Reading a nanobody interface through its substitutions

The starting design was a 113-residue nanobody set against a bacterial DUF2787 domain-containing protein. Every structure and binding effect described here was computed, not measured.

Target sequence: MSILNFTPSVLPVSNKLLTLLNQHCHASMESTQSTSYALSIHFRDKSYSAEEGGYHPVEIGLNIVNGKTIDILYITDFAYMGNYYPELERCIDFDFGNQVAFTVATGWQSIRSPGIDELYQMWEQNFLQYVEWECYDDIQISH

Starting nanobody, numbered sequentially: EVQLVESGGGVVQPGGSLRLSCVASRIDFSRSFVAWYRQTPGNQRDWLATILSSGSTFYADSVKGRFTVSRDNAKNTVYLQMNSLRPEDTALYYCRDIFPDYWGQGTLVTVSS

Here is the predicted structure of the unmutated complex.
Amino acid sequence: MSILNFTPSVLPVSNKLLTLLNQHCHASMESTQSTSYALSIHFRDKSYSAEEGGYHPVEIGLNIVNGKTIDILYITDFAYMGNYYPELERCIDFDFGNQVAFTVATGWQSIRSPGIDELYQMWEQNFLQYVEWECYDDIQISH
Amino acid sequence: EVQLVESGGGVVQPGGSLRLSCVASRIDFSRSFVAWYRQTPGNQRDWLATILSSGSTFYADSVKGRFTVSRDNAKNTVYLQMNSLRPEDTALYYCRDIFPDYWGQGTLVTVSS
């Protein structure tokens, strides 16, 4: 499977992540007639709950341009935050489109703020390990 | 599965200090992000501090300068050093492993005369 042309990112996105995303982009392109469109990939641990814990859902938003160029729009990690009526809330968000990043610790700040690239590298290493361990038992593509 | 056990809570006078511990079992601790939270009755859990796997730290404004989070990877332990304690610091204190996401059962801190 050939690697599509990913637009360079302001954060240190690894080749391992690009390879994973490339597979999902090819699958998406087989199911649509459009050559320019957005998609999202949803990684979910179905057993994750506020009570039992588990692996955070992850959503990765992509934009396919002219059937050959891929922009990563955002990577969002969701969690239950210990609220009385638990709902999934944004835990970490790398919003490449708007050039901002969110964490519970800092709120929104510039994606270029000191320390965001370090946070991203450590988050990505964990995410890719969990993909490799098959901790996400429900992976869905939305157009 | 991850198990987290907090300890070190107790009763202390205003202005005093306590050191809380969070021991993690059955996780790859070198990859963990660990946060401390606290909760008073009837309220949601408030984030206090986070320490990344690299050792980088972040603090809520309410505790910055008074609380210090640290980690000892050889002991699978994260610490919360709490100084200059105030009555409003009275709460149940939780540690949380964020990736994967698990909570401890909490340790009670009471700051009173």

CDR1 and CDR2 lay along a target helix carrying E118, M122 and Q129, while the binder's W47 and F58 rested on target A105. CDR3 reached toward target Y48, H56 and W123. Each candidate was built on the template, the best design up to that point.

The first candidate carried F33L in CDR1, where phenylalanine had packed against target L119 and M122. The change increased predicted affinity. Leucine kept only M122, but binder L52 gained target E118 and binder F99 gained target N126. A smaller hydrophobic group perhaps let its neighbors settle closer. This became the template.

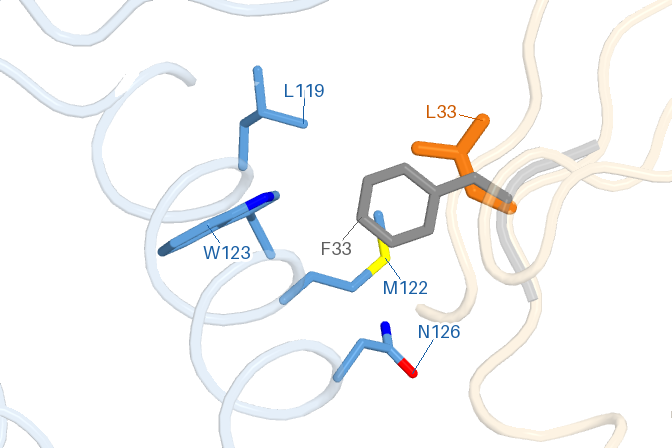
F33L beside target L119, M122, W123 and N126, with the old side chain gray, the new one orange and target residues blue. These views use one predicted model apiece and draw its polar contacts as dashes; the text goes by what most predictions agree on, which may be fewer bonds.

In CDR3, R96T replaced an arginine hydrogen-bonded to the backbone of target Y80. The computed verdict was a loss. Threonine made no steady contact, the pose shifted, and binder R31 lost its bonds to target N126 and Q129. Arginine's reach had probably helped hold that orientation.

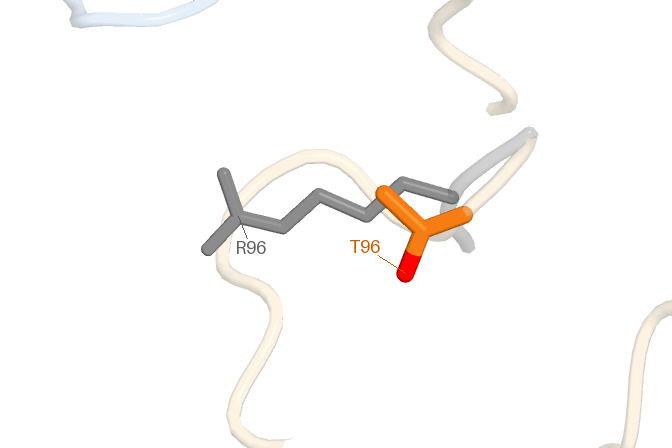
R96T, with the old binder laid onto the new pose and no target residue near enough to draw.

I98N and F99L came together in CDR3. The backbone of I98 had bonded to target H56, while F99 had packed among target H56, I92, W123, N126 and Y130. This form was predicted to perform far worse than the template. No reliable pose emerged. Losing the ring was a plausible cause, though the two substitutions could not be separated.

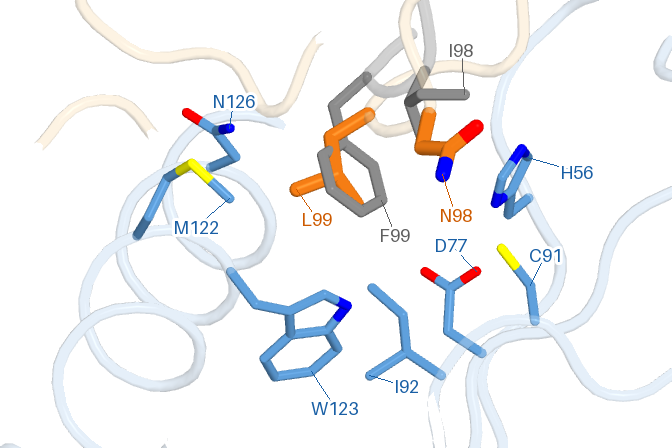
I98N and F99L near target H56, I92, W123 and N126.

The next candidate paired R31E with I98Q. In CDR1, R31 had hydrogen-bonded to target Q129 and, through its backbone, N126; I98 had its backbone bond to target H56. The variant lost on modelled affinity. Glutamate kept only the N126 bond, and glutamine merely packed against H56. Either missing bond might have mattered.

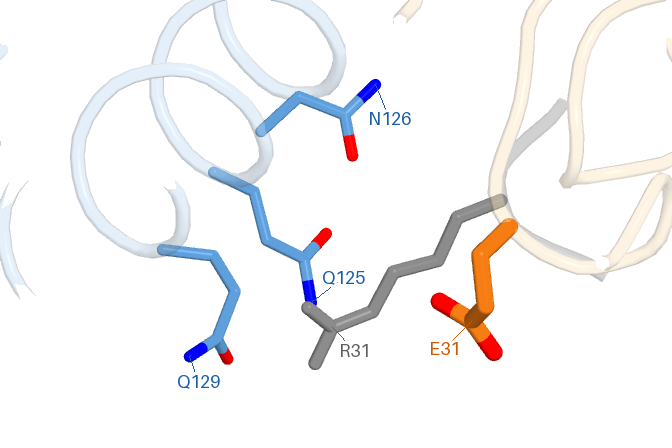
R31E beside target Q125, N126 and Q129.

S53T added a methyl group to a CDR2 serine resting on target M122. Predicted affinity was essentially unaltered. Threonine only grazed M122, and the small contact changes elsewhere apparently balanced out. The template kept serine.

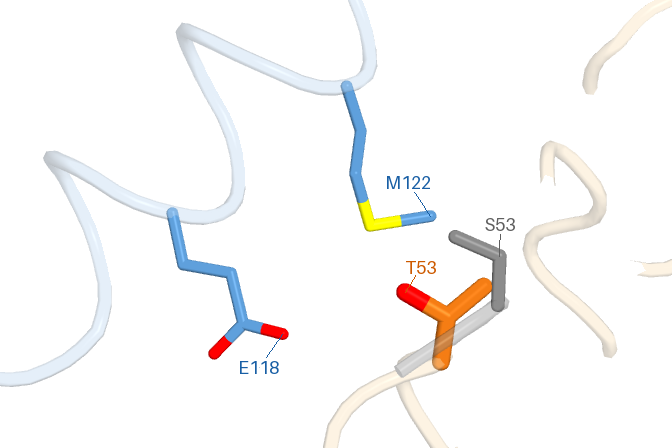
S53T near target E118 and M122.

F99H changed the ring lodged among target H56, I92, W123, N126 and Y130. The computed verdict was a large loss. The complex could not be placed with confidence, suggesting that a smaller, more polar ring was a poor match for this largely hydrophobic pocket.

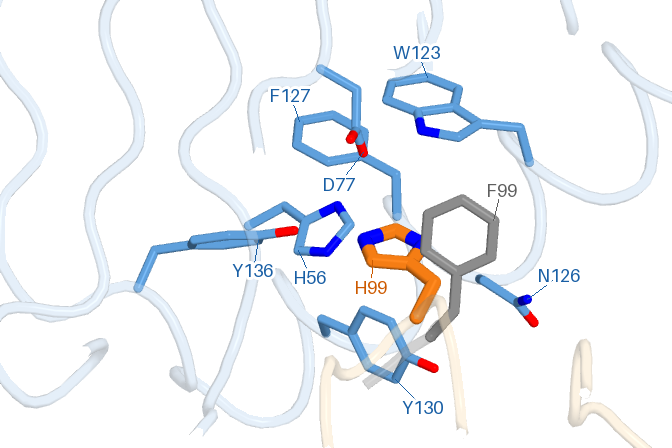
F99H among target H56, W123, N126 and Y130.

R96N put a short amide in place of the arginine bonded to target Y80. This form performed worse than the template in the prediction. Asparagine found no lasting partner, the binder moved, and its R31 again lost both bonds. As with threonine, the side chain was probably too short.

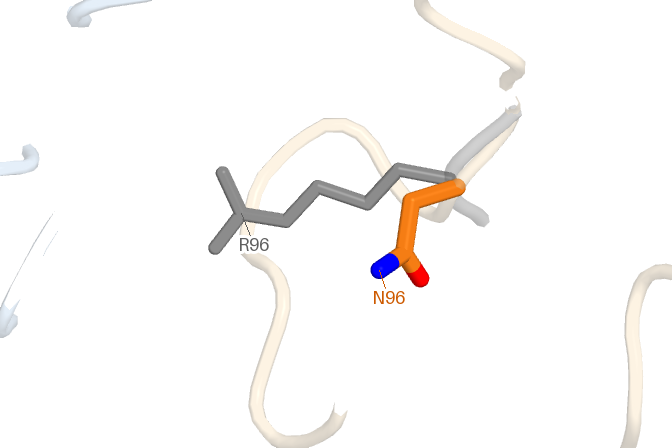
R96N, with the old binder overlaid on the new pose and no target residue close enough to show.

F99A cut the ring that packed against target I92, W123 and their neighbors down to a methyl group. The variant lost heavily on predicted affinity and had no dependable pose. Taken with histidine, this suggested that the pocket needed both bulk and hydrophobicity.

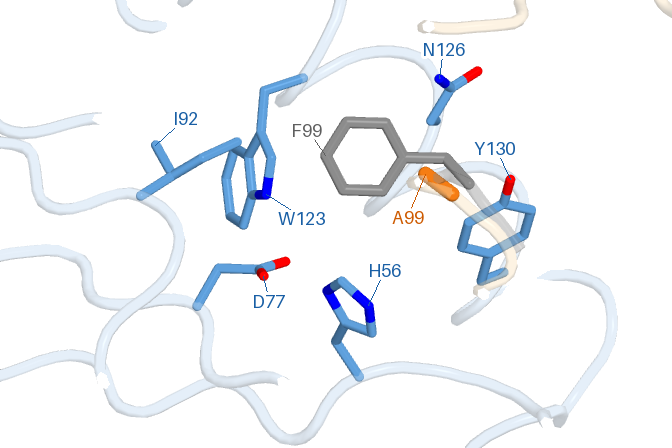
F99A facing target H56, I92, W123 and Y130.

L33S replaced the CDR1 leucine lying against target M122. The change sharply decreased predicted affinity, and no trustworthy pose was found. Although trimming phenylalanine to leucine had helped, a small polar group probably left too little nonpolar surface.

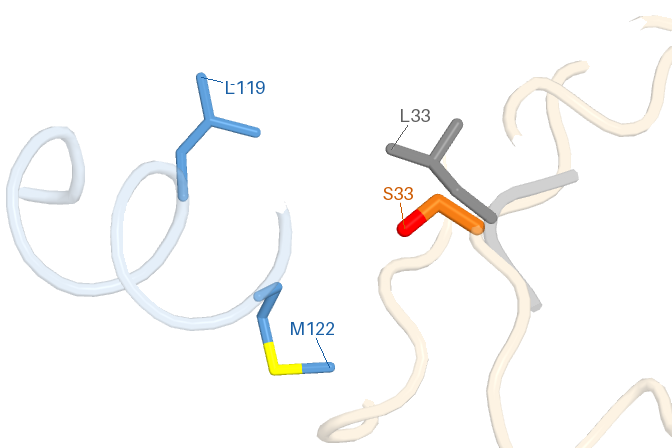
L33S near target L119 and M122.

S54T and Y102T arrived as a pair. In CDR2, S54 had hydrogen-bonded to target E118; in CDR3, Y102 had lain on target G53 and G54. The computed verdict was a gain. T54 kept the bond and added packing against E118, while T102 made no steady contact. Elsewhere, binder R31 bonded to the backbone of target Q125. The extra packing may have helped, but neither substitution could be credited alone. Both entered the template.

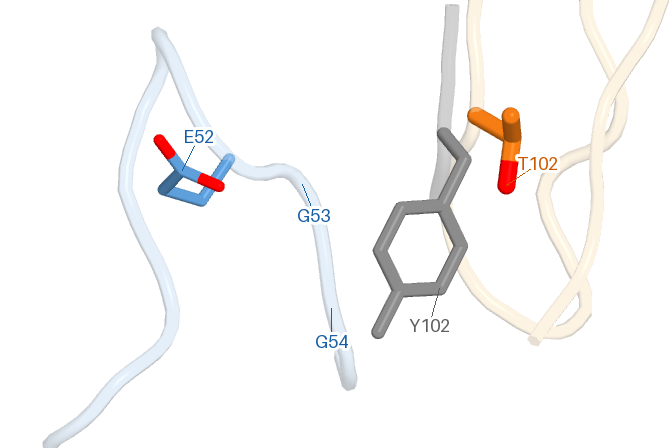
Y102T beside target E52, G53 and G54.

P100L replaced a CDR3 proline packed against target G54 and Y55. This form was predicted to perform better than the template. Leucine itself had no steady contact, but the pose shifted. The binder's framework residues Y37 and W47 gained hydrogen bonds to the backbone of target V104 and A105, respectively, while binder R96 gave up its bond to target Y80. Removing proline's constraint may have let the loop accommodate a better seating. P100L was carried forward.

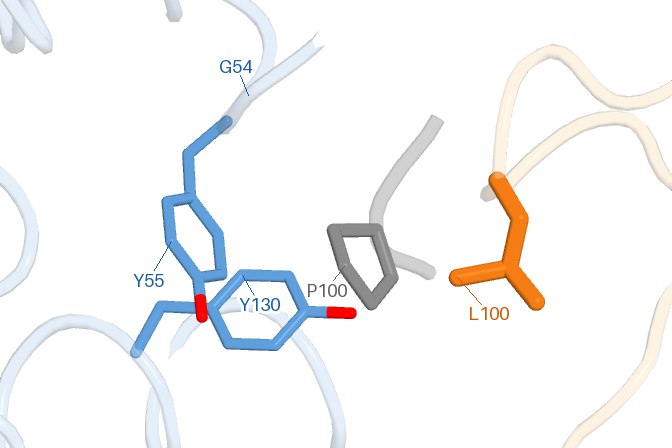
P100L near target G54, Y55 and Y130.

S56T altered a CDR2 serine that now hydrogen-bonded to target E118. The variant roughly tied with the template on modelled affinity. Threonine made the same bond, so the hydroxyl seemed to be what counted. Serine stayed.

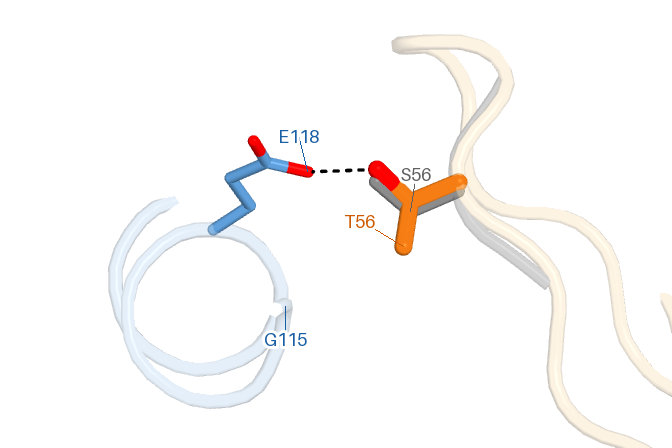
S56T beside target G115 and E118.

F58Y added a hydroxyl to the CDR2 ring packed against target T106, Q109, G115 and I116. The change greatly decreased predicted affinity. Tyrosine bonded to the backbone of target P114 but lost G115 and I116, and binder L52 lost target L119. The hydroxyl probably pushed the ring out of a snug fit, at a cost the new bond could not repay.

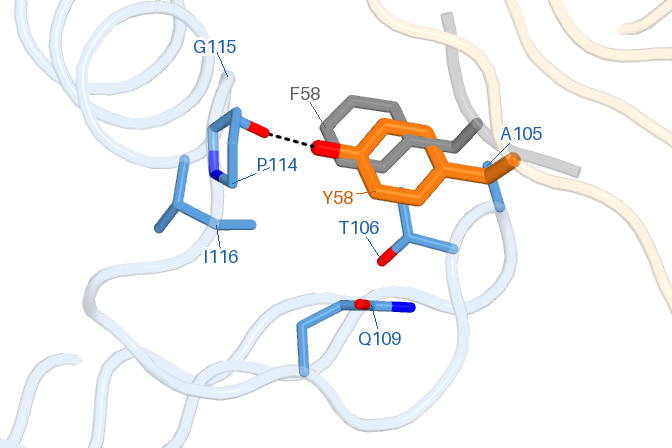
F58Y among target T106, Q109, P114, G115 and I116.

R31H replaced an arginine that by now only brushed target M122, Q125, N126 and Q129. The computed verdict was a loss. Histidine nevertheless hydrogen-bonded to Q125 and, through its backbone, to N126, so the contacts did not explain the result.

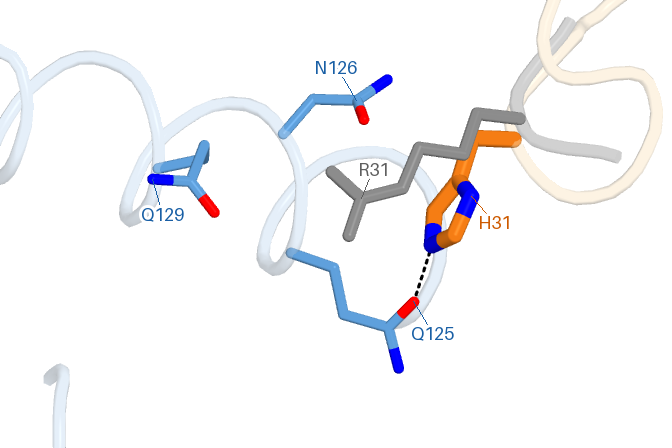
R31H beside target Q125, N126 and Q129.

T54N exchanged the threonine that both bonded to and packed against target E118. This form was expected to perform worse than the template. Asparagine kept both interactions, leaving no evident reason, though a compact hydroxyl may suit the carboxylate better than an amide.

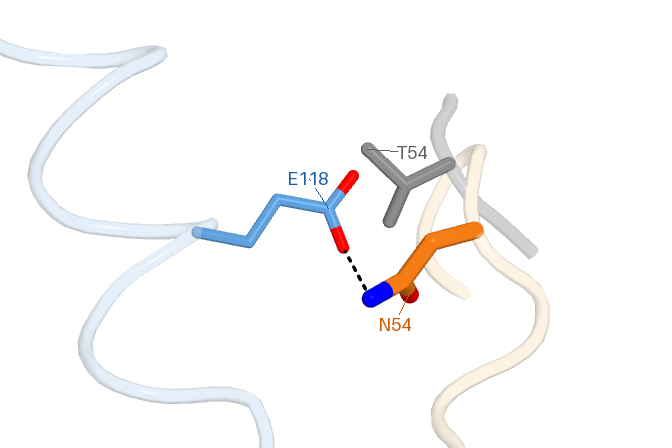
T54N next to target E118.

F58I put a branched aliphatic group in place of the ring against target T106, Q109, G115 and I116. The variant lost by a wide margin on predicted affinity and yielded no convincing pose. Together with tyrosine, it suggested that this site needed a flat, nonpolar ring of just phenylalanine's size.

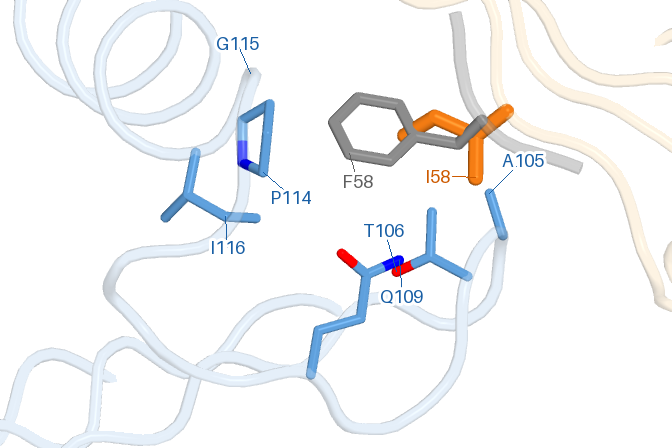
F58I near target T106, Q109, G115 and I116.

L52P replaced the CDR2 leucine spread across target E118, L119 and M122. The change decreased predicted affinity severely. Proline made only glancing contact with target G115 and M122. It probably lacked the reach to cover the helix, and may also have distorted the loop.

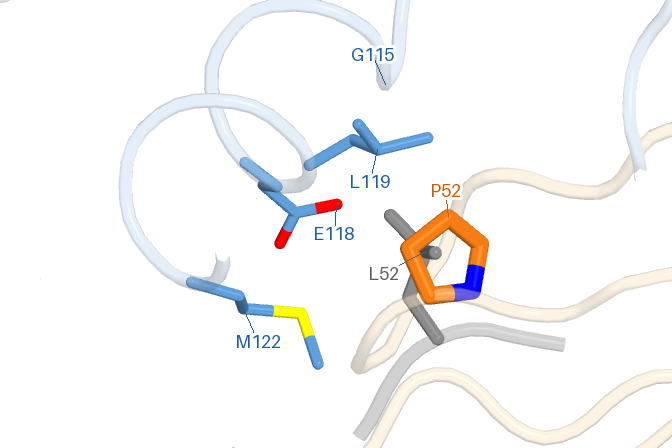
L52P near target G115, E118, L119 and M122.

The best design overall carried F33L, S54T, P100L and Y102T. It was predicted to bind far better than the start, with a confidently modelled interface.

Final sequence: EVQLVESGGGVVQPGGSLRLSCVASRIDFSRSLVAWYRQTPGNQRDWLATILSTGSTFYADSVKGRFTVSRDNAKNTVYLQMNSLRPEDTALYYCRDIFLDTWGQGTLVTVSS

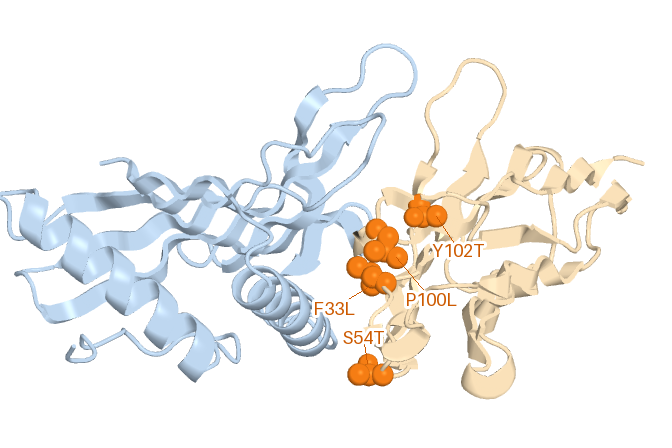
The final complex, with the target pale blue, the binder pale orange and side chains that differ from the start as orange spheres.

For this target, the predictions favored well-fitted hydrophobic side chains at the binder's core contacts: F99 against target I92, M122 and W123, F58 against target T106, Q109, G115 and I116, and L52 across target E118, L119 and M122. They preferred leucine at binder position 33, which ended up on target A105.

Around that core, they favored small hydroxyl residues at binder positions 54 and 56, facing target E118. In the preferred pose, binder Y37, W47 and T50 bonded to the target backbone at V104 and A105, and binder D101 bonded to target Y48 and H56, though these four binder positions were never varied. Arginine fared best at binder positions 31 and 96, although neither held a steady contact in the final pose.

The predictions argued against smaller or more polar residues at binder position 99, serine at 33, proline at 52, asparagine at 54, and tyrosine or isoleucine at 58. Above all, they disfavored trading close hydrophobic packing for an extra hydrogen bond.